Tuning a minibinder against a CapF domain

The target is a capsular polysaccharide assembling protein CapF C-terminal domain-containing protein from Nitrosomonadales.

Target sequence: MKRIEPYMRREDARGKLIGLMNEGLWEEFNYLETGAGQVRGNHYHEKTLELFFIIDGEVDIVIVRPDGEVINDHLVAGDMVLIEPGETHTFYCLTNTRWINFLTNRFDQDNPDLHFNN

Starting binder, 92 residues: DEDNTEEAKEIKKKIKKEAIKLFKKIVKKIKESGGLKSKFFVIFLKSLQAFVPRLLKSKSLRRVKNRPAILKNVLENAEEGTLEEYLRKSRV

Computed backbone of the complex, before any changes:
């Protein structure tokens, strides 16, 4: 997992513009709302990179890598993280959370890149 | 300091108590599984073992005050036998 900085920020009397990502090839993005106290994940992807941006809320993320390494972090509004293939990730939503993800590979319901440790 | 209030201490005590219940329940599930699903619960247990200490070390009263809801939700799913489905249904 890597923290990613927005590539650009602009602000004037009309408000602000935050350029989140201008590199790579992205096939899908989703808007998510998750209730306080809810948990998502405990899965990994084989090919897909996922970029998550927190619009509003507080979320703890835990990554378990194939070698057994465990990484955790606390995400707040404005934070953006890249989840890499093979990383089992779990999100603990500490507040009501509004967030976006971006996928390098579109989700295929007939053959999903969504895997669980068995 | 929010960590030293009587309210914060009581919430942390509740978090510890609920975490112990949850860990014991998941360990029991791992021992009873004996098969394909034991690794799923082992990895989730590792995740919880990393998550719970962050709750306890938080200096923010909001983080401390609201955290019992997460452990409560996870524990309820474990007690009802719905934890695997709850996690698996999440695309995210």

The site is mostly β-strand, bordered by loops. The binder's second helix lies across target Asn42, Val62 and Tyr92, and its third helix reaches target Leu94. The fourth helix meets target Val39 and Phe116, while the tail tucks Val92 among target Leu32, Arg40, Phe52 and Trp99.

All structures and effects here come from computer predictions of the interface, not from measurements. Each mutant is compared with the template, meaning the best design so far, and every change is made in the binder.

Q: Leu48, in the second helix, rests against target Tyr92. What does Leu48→Ile do?

A: Predicted binding is about the same. Isoleucine keeps the contact and adds a backbone hydrogen bond to Tyr92, suggesting that either hydrophobic shape suits the ring.

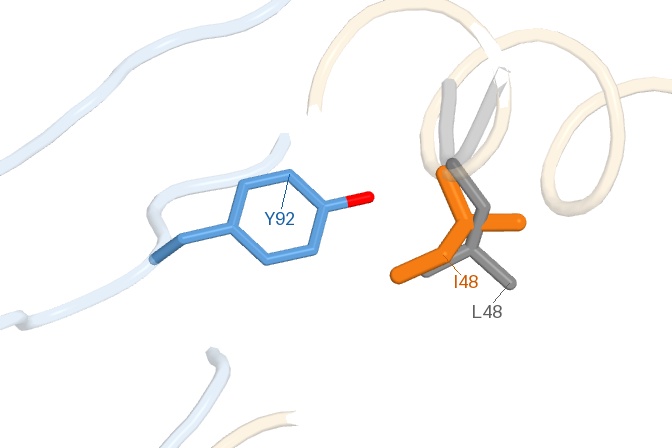
Leu48→Ile beside target Tyr92, with the old side chain gray, the new one orange and the target blue. Only one of the repeated predictions is pictured each time, with dashes for its possible hydrogen bonds; the text follows the consensus of the predictions, so the two can differ.

Q: Arg54 lies against target Asp73 and His74, while Tyr86 hydrogen-bonds to target Gln38 and the Val39 backbone. What about Arg54→Tyr with Tyr86→Phe?

A: The mutant ranks about level. Tyr54 only grazes target Asn72, and Phe86, lacking a hydroxyl, loses both bonds. New links from binder Asn66 to target Leu94 and binder Arg67 to target Asp60 may compensate.

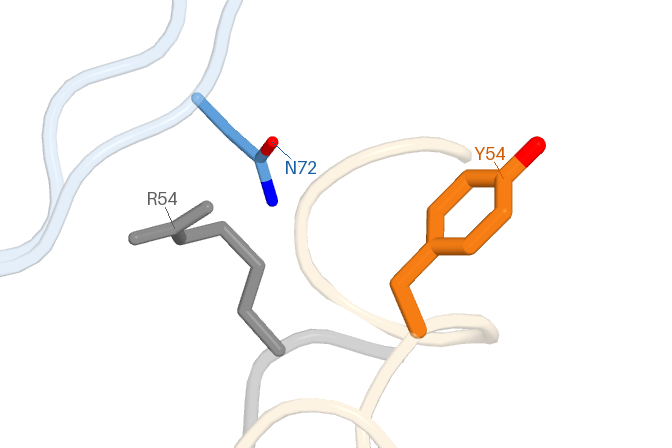
Arg54→Tyr near target Asn72, with the old binder laid onto the new pose.

Q: Phe44 touches target Asn42, and Phe51 covers target Asp60, Tyr92 and Leu94. How do Phe44→Val and Phe51→Tyr fare together?

A: Predicted binding is far weaker. Tyr51 hydrogen-bonds to Asp60 but leaves Leu94, the smaller Val44 hardly reaches Asn42, and binder Phe40 loses its hold on target Asn42 and Asn117. The second helix may be seated less well, though neither change can be singled out.

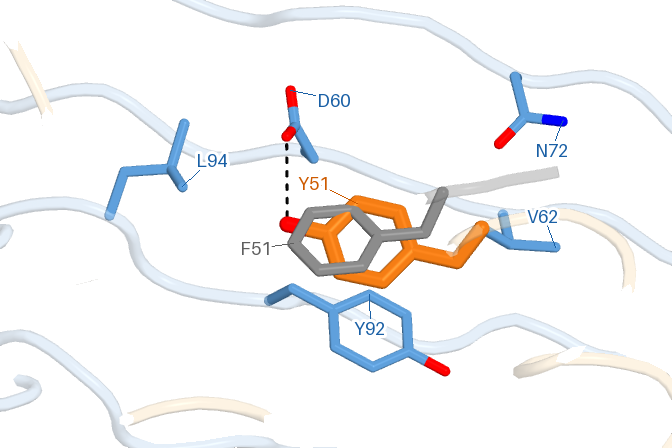
Phe51→Tyr among target Asp60, Val62, Tyr92 and Leu94.

Q: Leu87, in the fourth helix, skims target Val39, Gly41 and Asn42. Ser90, in the tail, touches target Arg40 and bonds through its backbone to target His43. What follows from Leu87→Phe with Ser90→Gly?

A: The ranking hardly moves. Phe87 spreads over target Val39 through Asn42 and Phe116, while glycine nearly lets go of Arg40, so gain and loss may cancel. Binder Phe40 again parts from Asn42, so that loss alone is unlikely to explain the previous result.

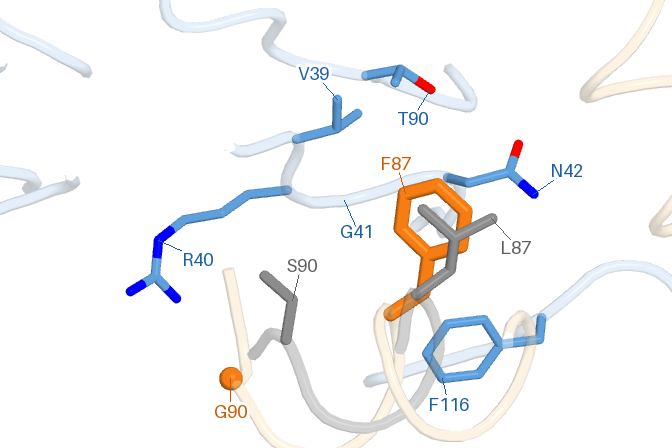
Leu87→Phe and Ser90→Gly with target Val39, Arg40, Asn42 and Phe116.

Q: What does Leu87→Arg do at that same light contact near target Val39?

A: This mutant is expected to be a much weaker binder. Arg87 reaches target Phe116, but binder Arg88 loses that ring and binder Tyr86 loses its bond to target Gln38. Since phenylalanine is accommodated in the previous pair, charge is a likelier problem than size.

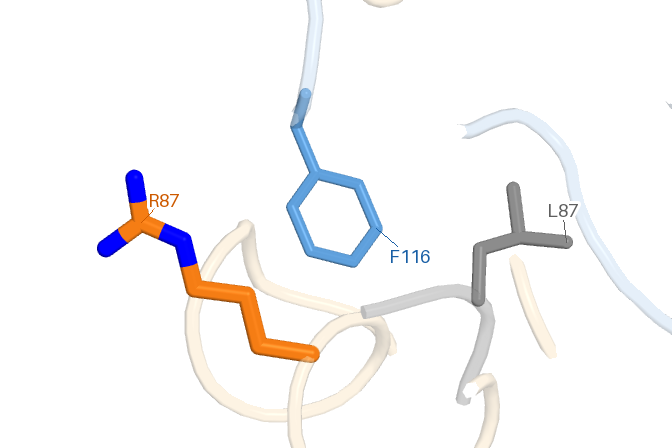
Leu87→Arg near target Phe116, with the old binder laid onto the new pose.

Q: Phe51 sits over target Asp60, Tyr92 and Leu94. What happens with Phe51→Ile?

A: It performs much like the template in silico. Isoleucine retains Asp60 and Tyr92 and trades Leu94 for target Val62, so a nonpolar side chain seems sufficient even without a ring.

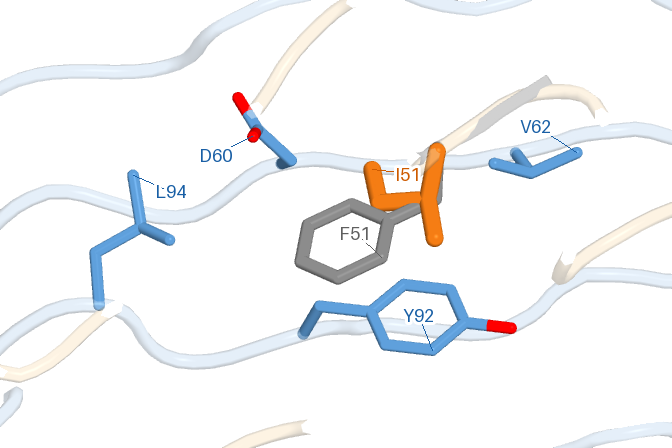
Phe51→Ile with target Asp60, Val62, Tyr92 and Leu94.

Q: Ser47, in the second helix, touches target Val62 and hydrogen-bonds to target Tyr92. How does Ser47→Asp fare?

A: It is predicted to weaken binding sharply. Aspartate bonds to target Asn42 and Thr90 instead of Tyr92, while binder Phe40 loses Asn42 and binder Ile43 loses target Thr88. Burying a larger, charged group beside Val62 probably costs more than the new bonds repay.

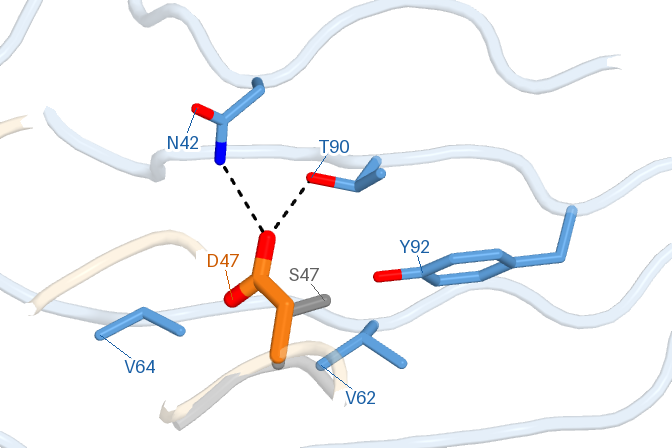
Ser47→Asp among target Asn42, Val62, Thr90 and Tyr92.

Q: Asn77, in the third helix, has no lasting target contact. Arg88 leans on target Phe116 and hydrogen-bonds to target Asn118. What comes of Asn77→Leu with Arg88→Lys?

A: Predicted binding is stronger, and the pair enters the template. Lys88 keeps Phe116 but drops the bond, and Leu77 stays off the target. Binder Asn66 engages target Leu94, and binder Arg67 forms a salt bridge with target Asp60. Those contacts also appear without benefit in the Arg54→Tyr pair, so they are an incomplete explanation. Leucine may steady the helix, but the credit cannot be divided.

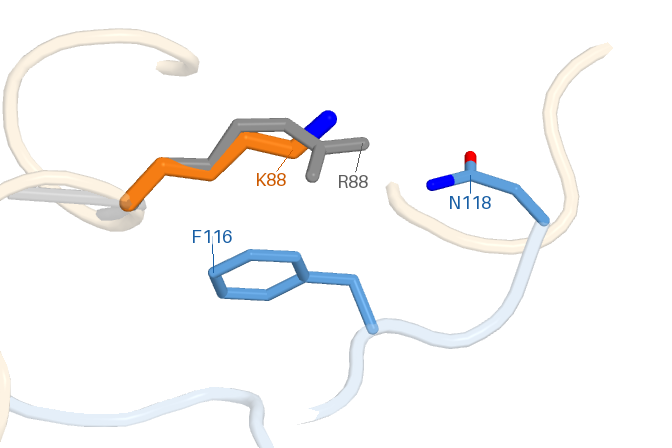
Arg88→Lys beside target Phe116 and Asn118.

Q: Phe40 nestles against target Asn42 and Phe116, with backbone hydrogen bonds to target Asn42 and Asn117. What does Phe40→Leu do?

A: The mutant ranks worse. Leucine keeps Phe116 and the bond to Asn42, but loses the snug fit against Asn42 and the bond to Asn117. A broad ring probably spans these target loops better.

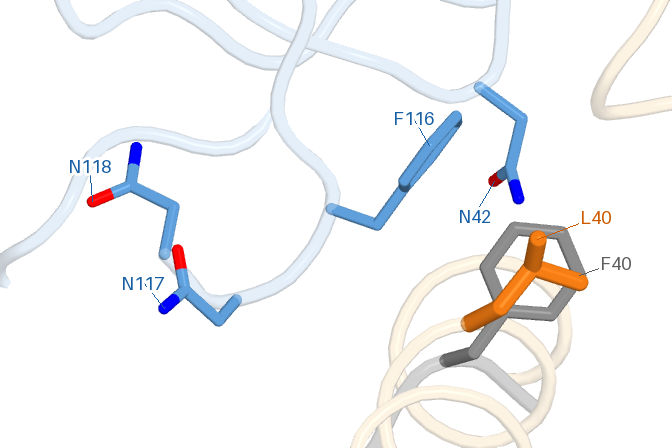
Phe40→Leu with target Asn42, Phe116 and Asn117.

Q: Glu76, in the third helix, has no regular partner on the target. What is the effect of Glu76→Lys?

A: Predicted binding is essentially unchanged. Lysine finds no partner either, which likely explains why the charge can be reversed.

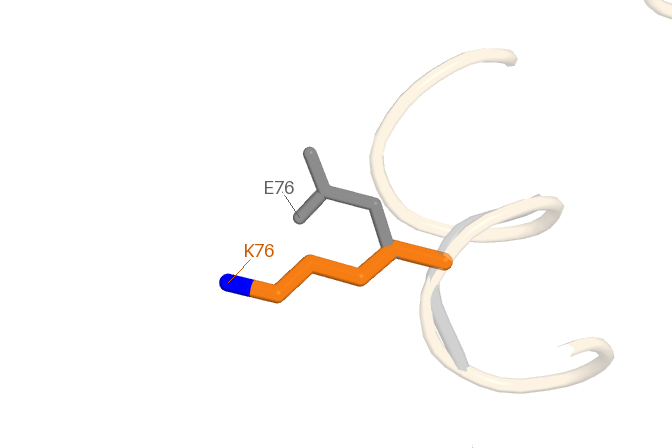
Glu76→Lys, with no target residue close enough to draw.

Q: Ala50 touches target Val62 and bonds through its backbone to target Asn72, while Arg67 pairs with target Asp60. What about Ala50→Ile with Arg67→Ile?

A: The pair badly underperforms in silico. No reliable binding arrangement emerges, so new contacts cannot be read. Crowding at position 50 and removal of the salt bridge are both plausible causes.

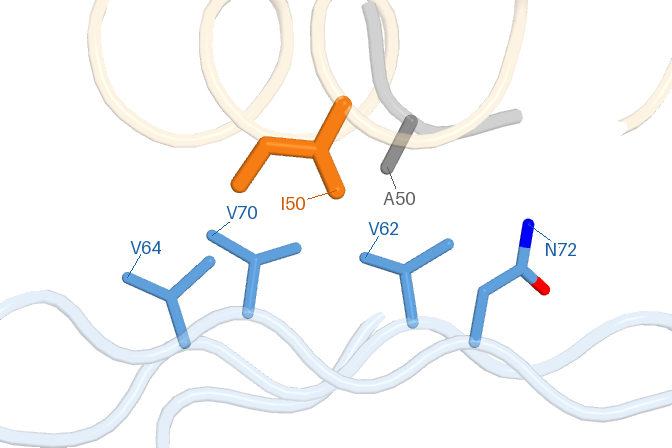
Ala50→Ile near target Val62, Val64, Val70 and Asn72, with the mutant laid onto the earlier design's pose.

Q: Phe40 spans target Asn42 and Phe116, and Ser47 bonds to target Tyr92. How does Phe40→Leu fare with Ser47→Gln?

A: Predicted binding is much weaker, and the binder's placement becomes uncertain. Phe40→Leu alone costs less, suggesting that glutamine adds harm, perhaps by being too long for serine's space.

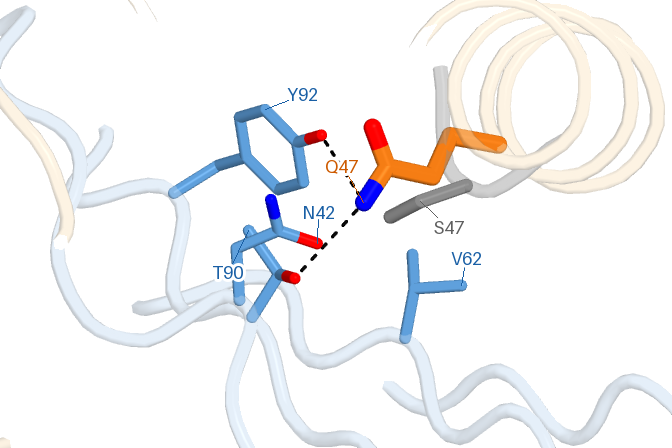
Ser47→Gln with target Asn42, Val62, Thr90 and Tyr92.

Q: With Phe40 against target Asn42 and Phe116, and Arg54 now against target Asn72, what do Phe40→Trp and Arg54→Val do?

A: They leave the ranking about where it is. Tryptophan preserves phenylalanine's contacts and adds a hydrogen bond to the Asn42 backbone, while Val54 disengages. This fits a preference for rings at 40 and suggests that Arg54 is replaceable.

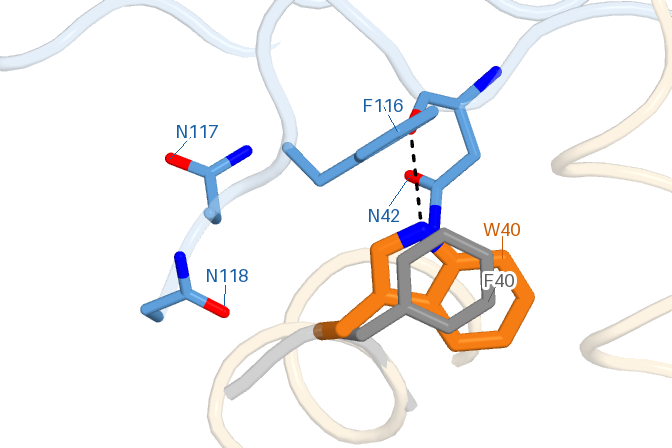
Phe40→Trp beside target Asn42, Phe116 and Asn117.

Q: Lys9, in the first helix, makes no consistent target contact. What happens with Lys9→Glu?

A: The mutant is expected to bind about as well as the template. Glutamate also stays off the interface, where its charge presumably matters little.

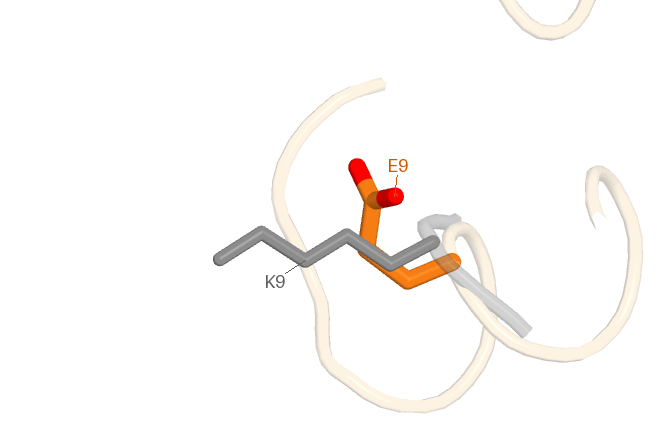
Lys9→Glu, with no target residue near enough to show.

Q: Leu48 rests on target Tyr92 and bonds to it through its backbone, while Tyr86 bonds to target Gln38 and Val39. What follows from Leu48→Tyr with Tyr86→Phe?

A: The mutant ranks far worse. Tyr48 keeps leucine's contacts, but Phe86 loses its bonds and binder Ser90 slips off target Arg40. Since Tyr86→Phe also occurs in a neutral pair, the missing hydroxyl may not be the whole cause, and bulk at 48 could contribute.

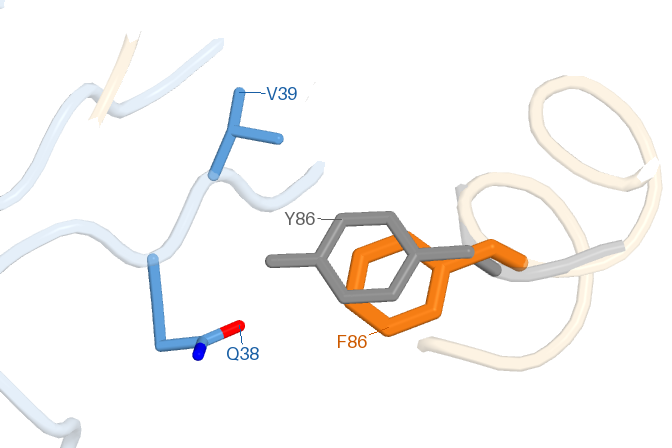
Tyr86→Phe beside target Gln38 and Val39.

Q: Pro68, in the third helix, has no persistent target contact. What does Pro68→Phe do?

A: It is predicted to strengthen binding and joins the template. Phe68 stays off the target, but its neighbors shift: binder Arg63, Arg67 and Ile70 gain contacts with target Leu94, His74 and Cys93, respectively. Binder Phe51 leaves Leu94, and Arg63 no longer lies against His74. Proline cannot donate a helical backbone hydrogen bond, so replacing it may let the helix settle better.

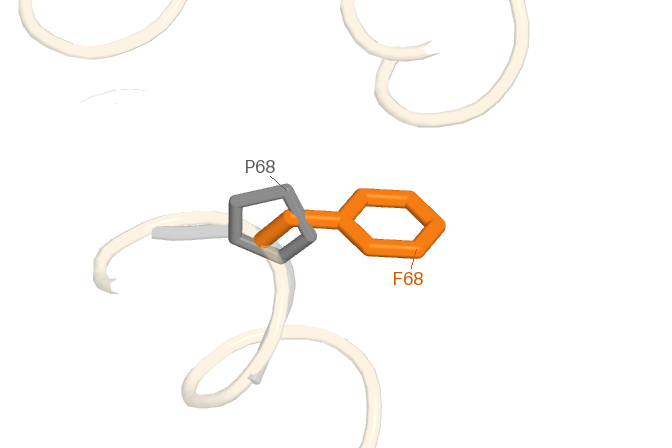
Pro68→Phe, with no target residue within drawing range.

Q: Phe44 lies against target Asn42. How does Phe44→His fare?

A: Predicted binding holds about steady. Histidine's more polar ring keeps the contact, apparently enough here, although binder Leu48 loses its backbone bond to target Tyr92.

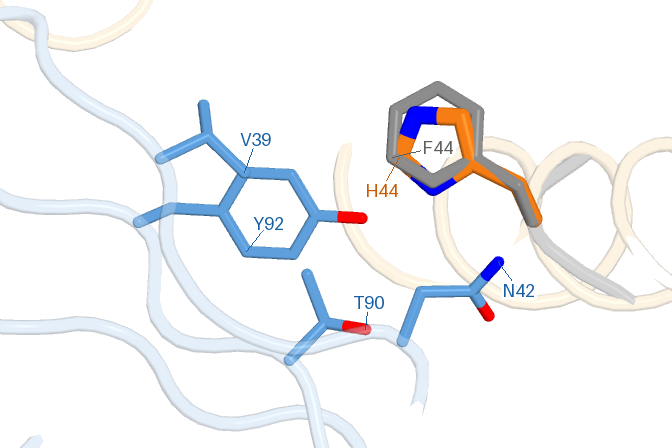
Phe44→His with target Val39, Asn42, Thr90 and Tyr92.

Q: Phe40 contacts target Asn42 and Phe116, and Ser47 contacts target Val62 and Tyr92. What about Phe40→Tyr with Ser47→Phe?

A: This is expected to be a far weaker binder. Tyr40 retains the old contacts. Phe47 touches a wide patch, including target Val62, Val64, Thr88 and Thr90, but loses the Tyr92 bond, and binder Ile43 loses Val64 and Thr88. Crowding at 47 is the likelier cause, though it is not isolated.

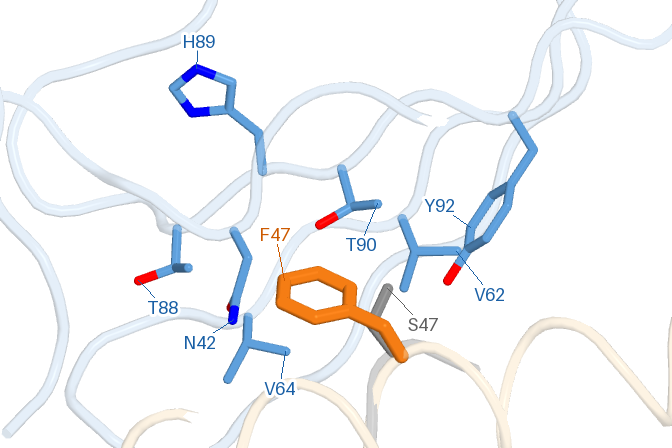
Ser47→Phe among target Val62, Val64, Thr88, Thr90 and Tyr92.

Q: What does Phe44→Leu do where the ring meets target Asn42?

A: It ranks about even. Leucine maintains the contact, so reach may matter more than aromaticity, consistent with the shorter valine falling almost out of range.

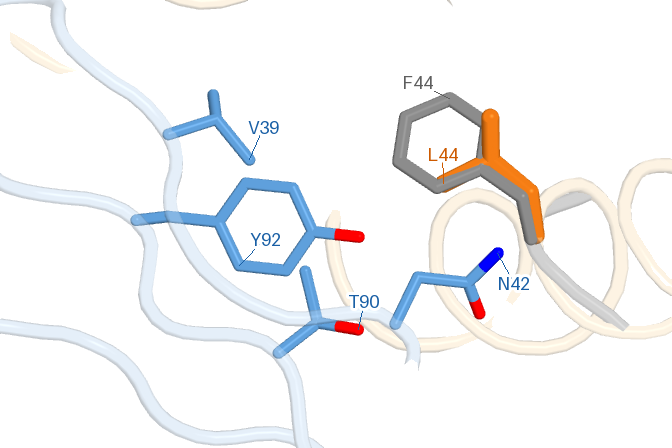
Phe44→Leu with target Val39, Asn42, Thr90 and Tyr92.

The best design carries Pro68→Phe, Asn77→Leu and Arg88→Lys. It ranks far better than the start, and its interface is predicted with confidence.

Final sequence: DEDNTEEAKEIKKKIKKEAIKLFKKIVKKIKESGGLKSKFFVIFLKSLQAFVPRLLKSKSLRRVKNRFAILKNVLELAEEGTLEEYLKKSRV

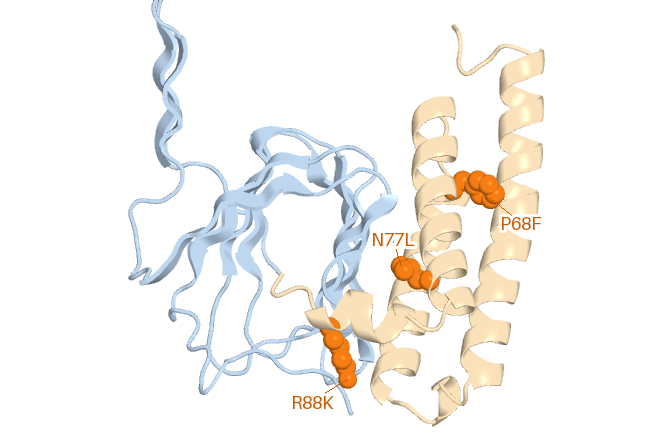
The final complex, with the target pale blue, the binder pale orange and the side chains changed from the start as orange spheres.

What does this target want? Along the binder's second helix, the predictions favor an aromatic residue at 40 against target Asn42 and Phe116, and a small, neutral serine at 47 bonding to target Tyr92. Binder position 44 accepts phenylalanine, histidine or leucine, 48 accepts leucine or isoleucine, and 51 accepts phenylalanine or isoleucine.

The predictions also favor replacing the third helix's proline, and both improvements involve a position in that helix outside the interface. In the final model, binder Arg62 and Arg63 pair with target Glu58, and binder Arg67 with target Asp60. Binder Tyr86 supplies hydrogen bonds, while the untested Ile43, Ile70 and Val92 provide hydrophobic contacts and Arg91 pairs with target Glu28.

The predictions argue against charge or bulk at binder position 47, leucine at 40 and arginine at 87. Evidence from paired changes also advises caution with valine at 44, tyrosine at 48 or 51, isoleucine at 50 or 67, and removing the hydroxyl at 86. Extra contacts alone do not secure a better ranking, especially when neighboring residues lose theirs.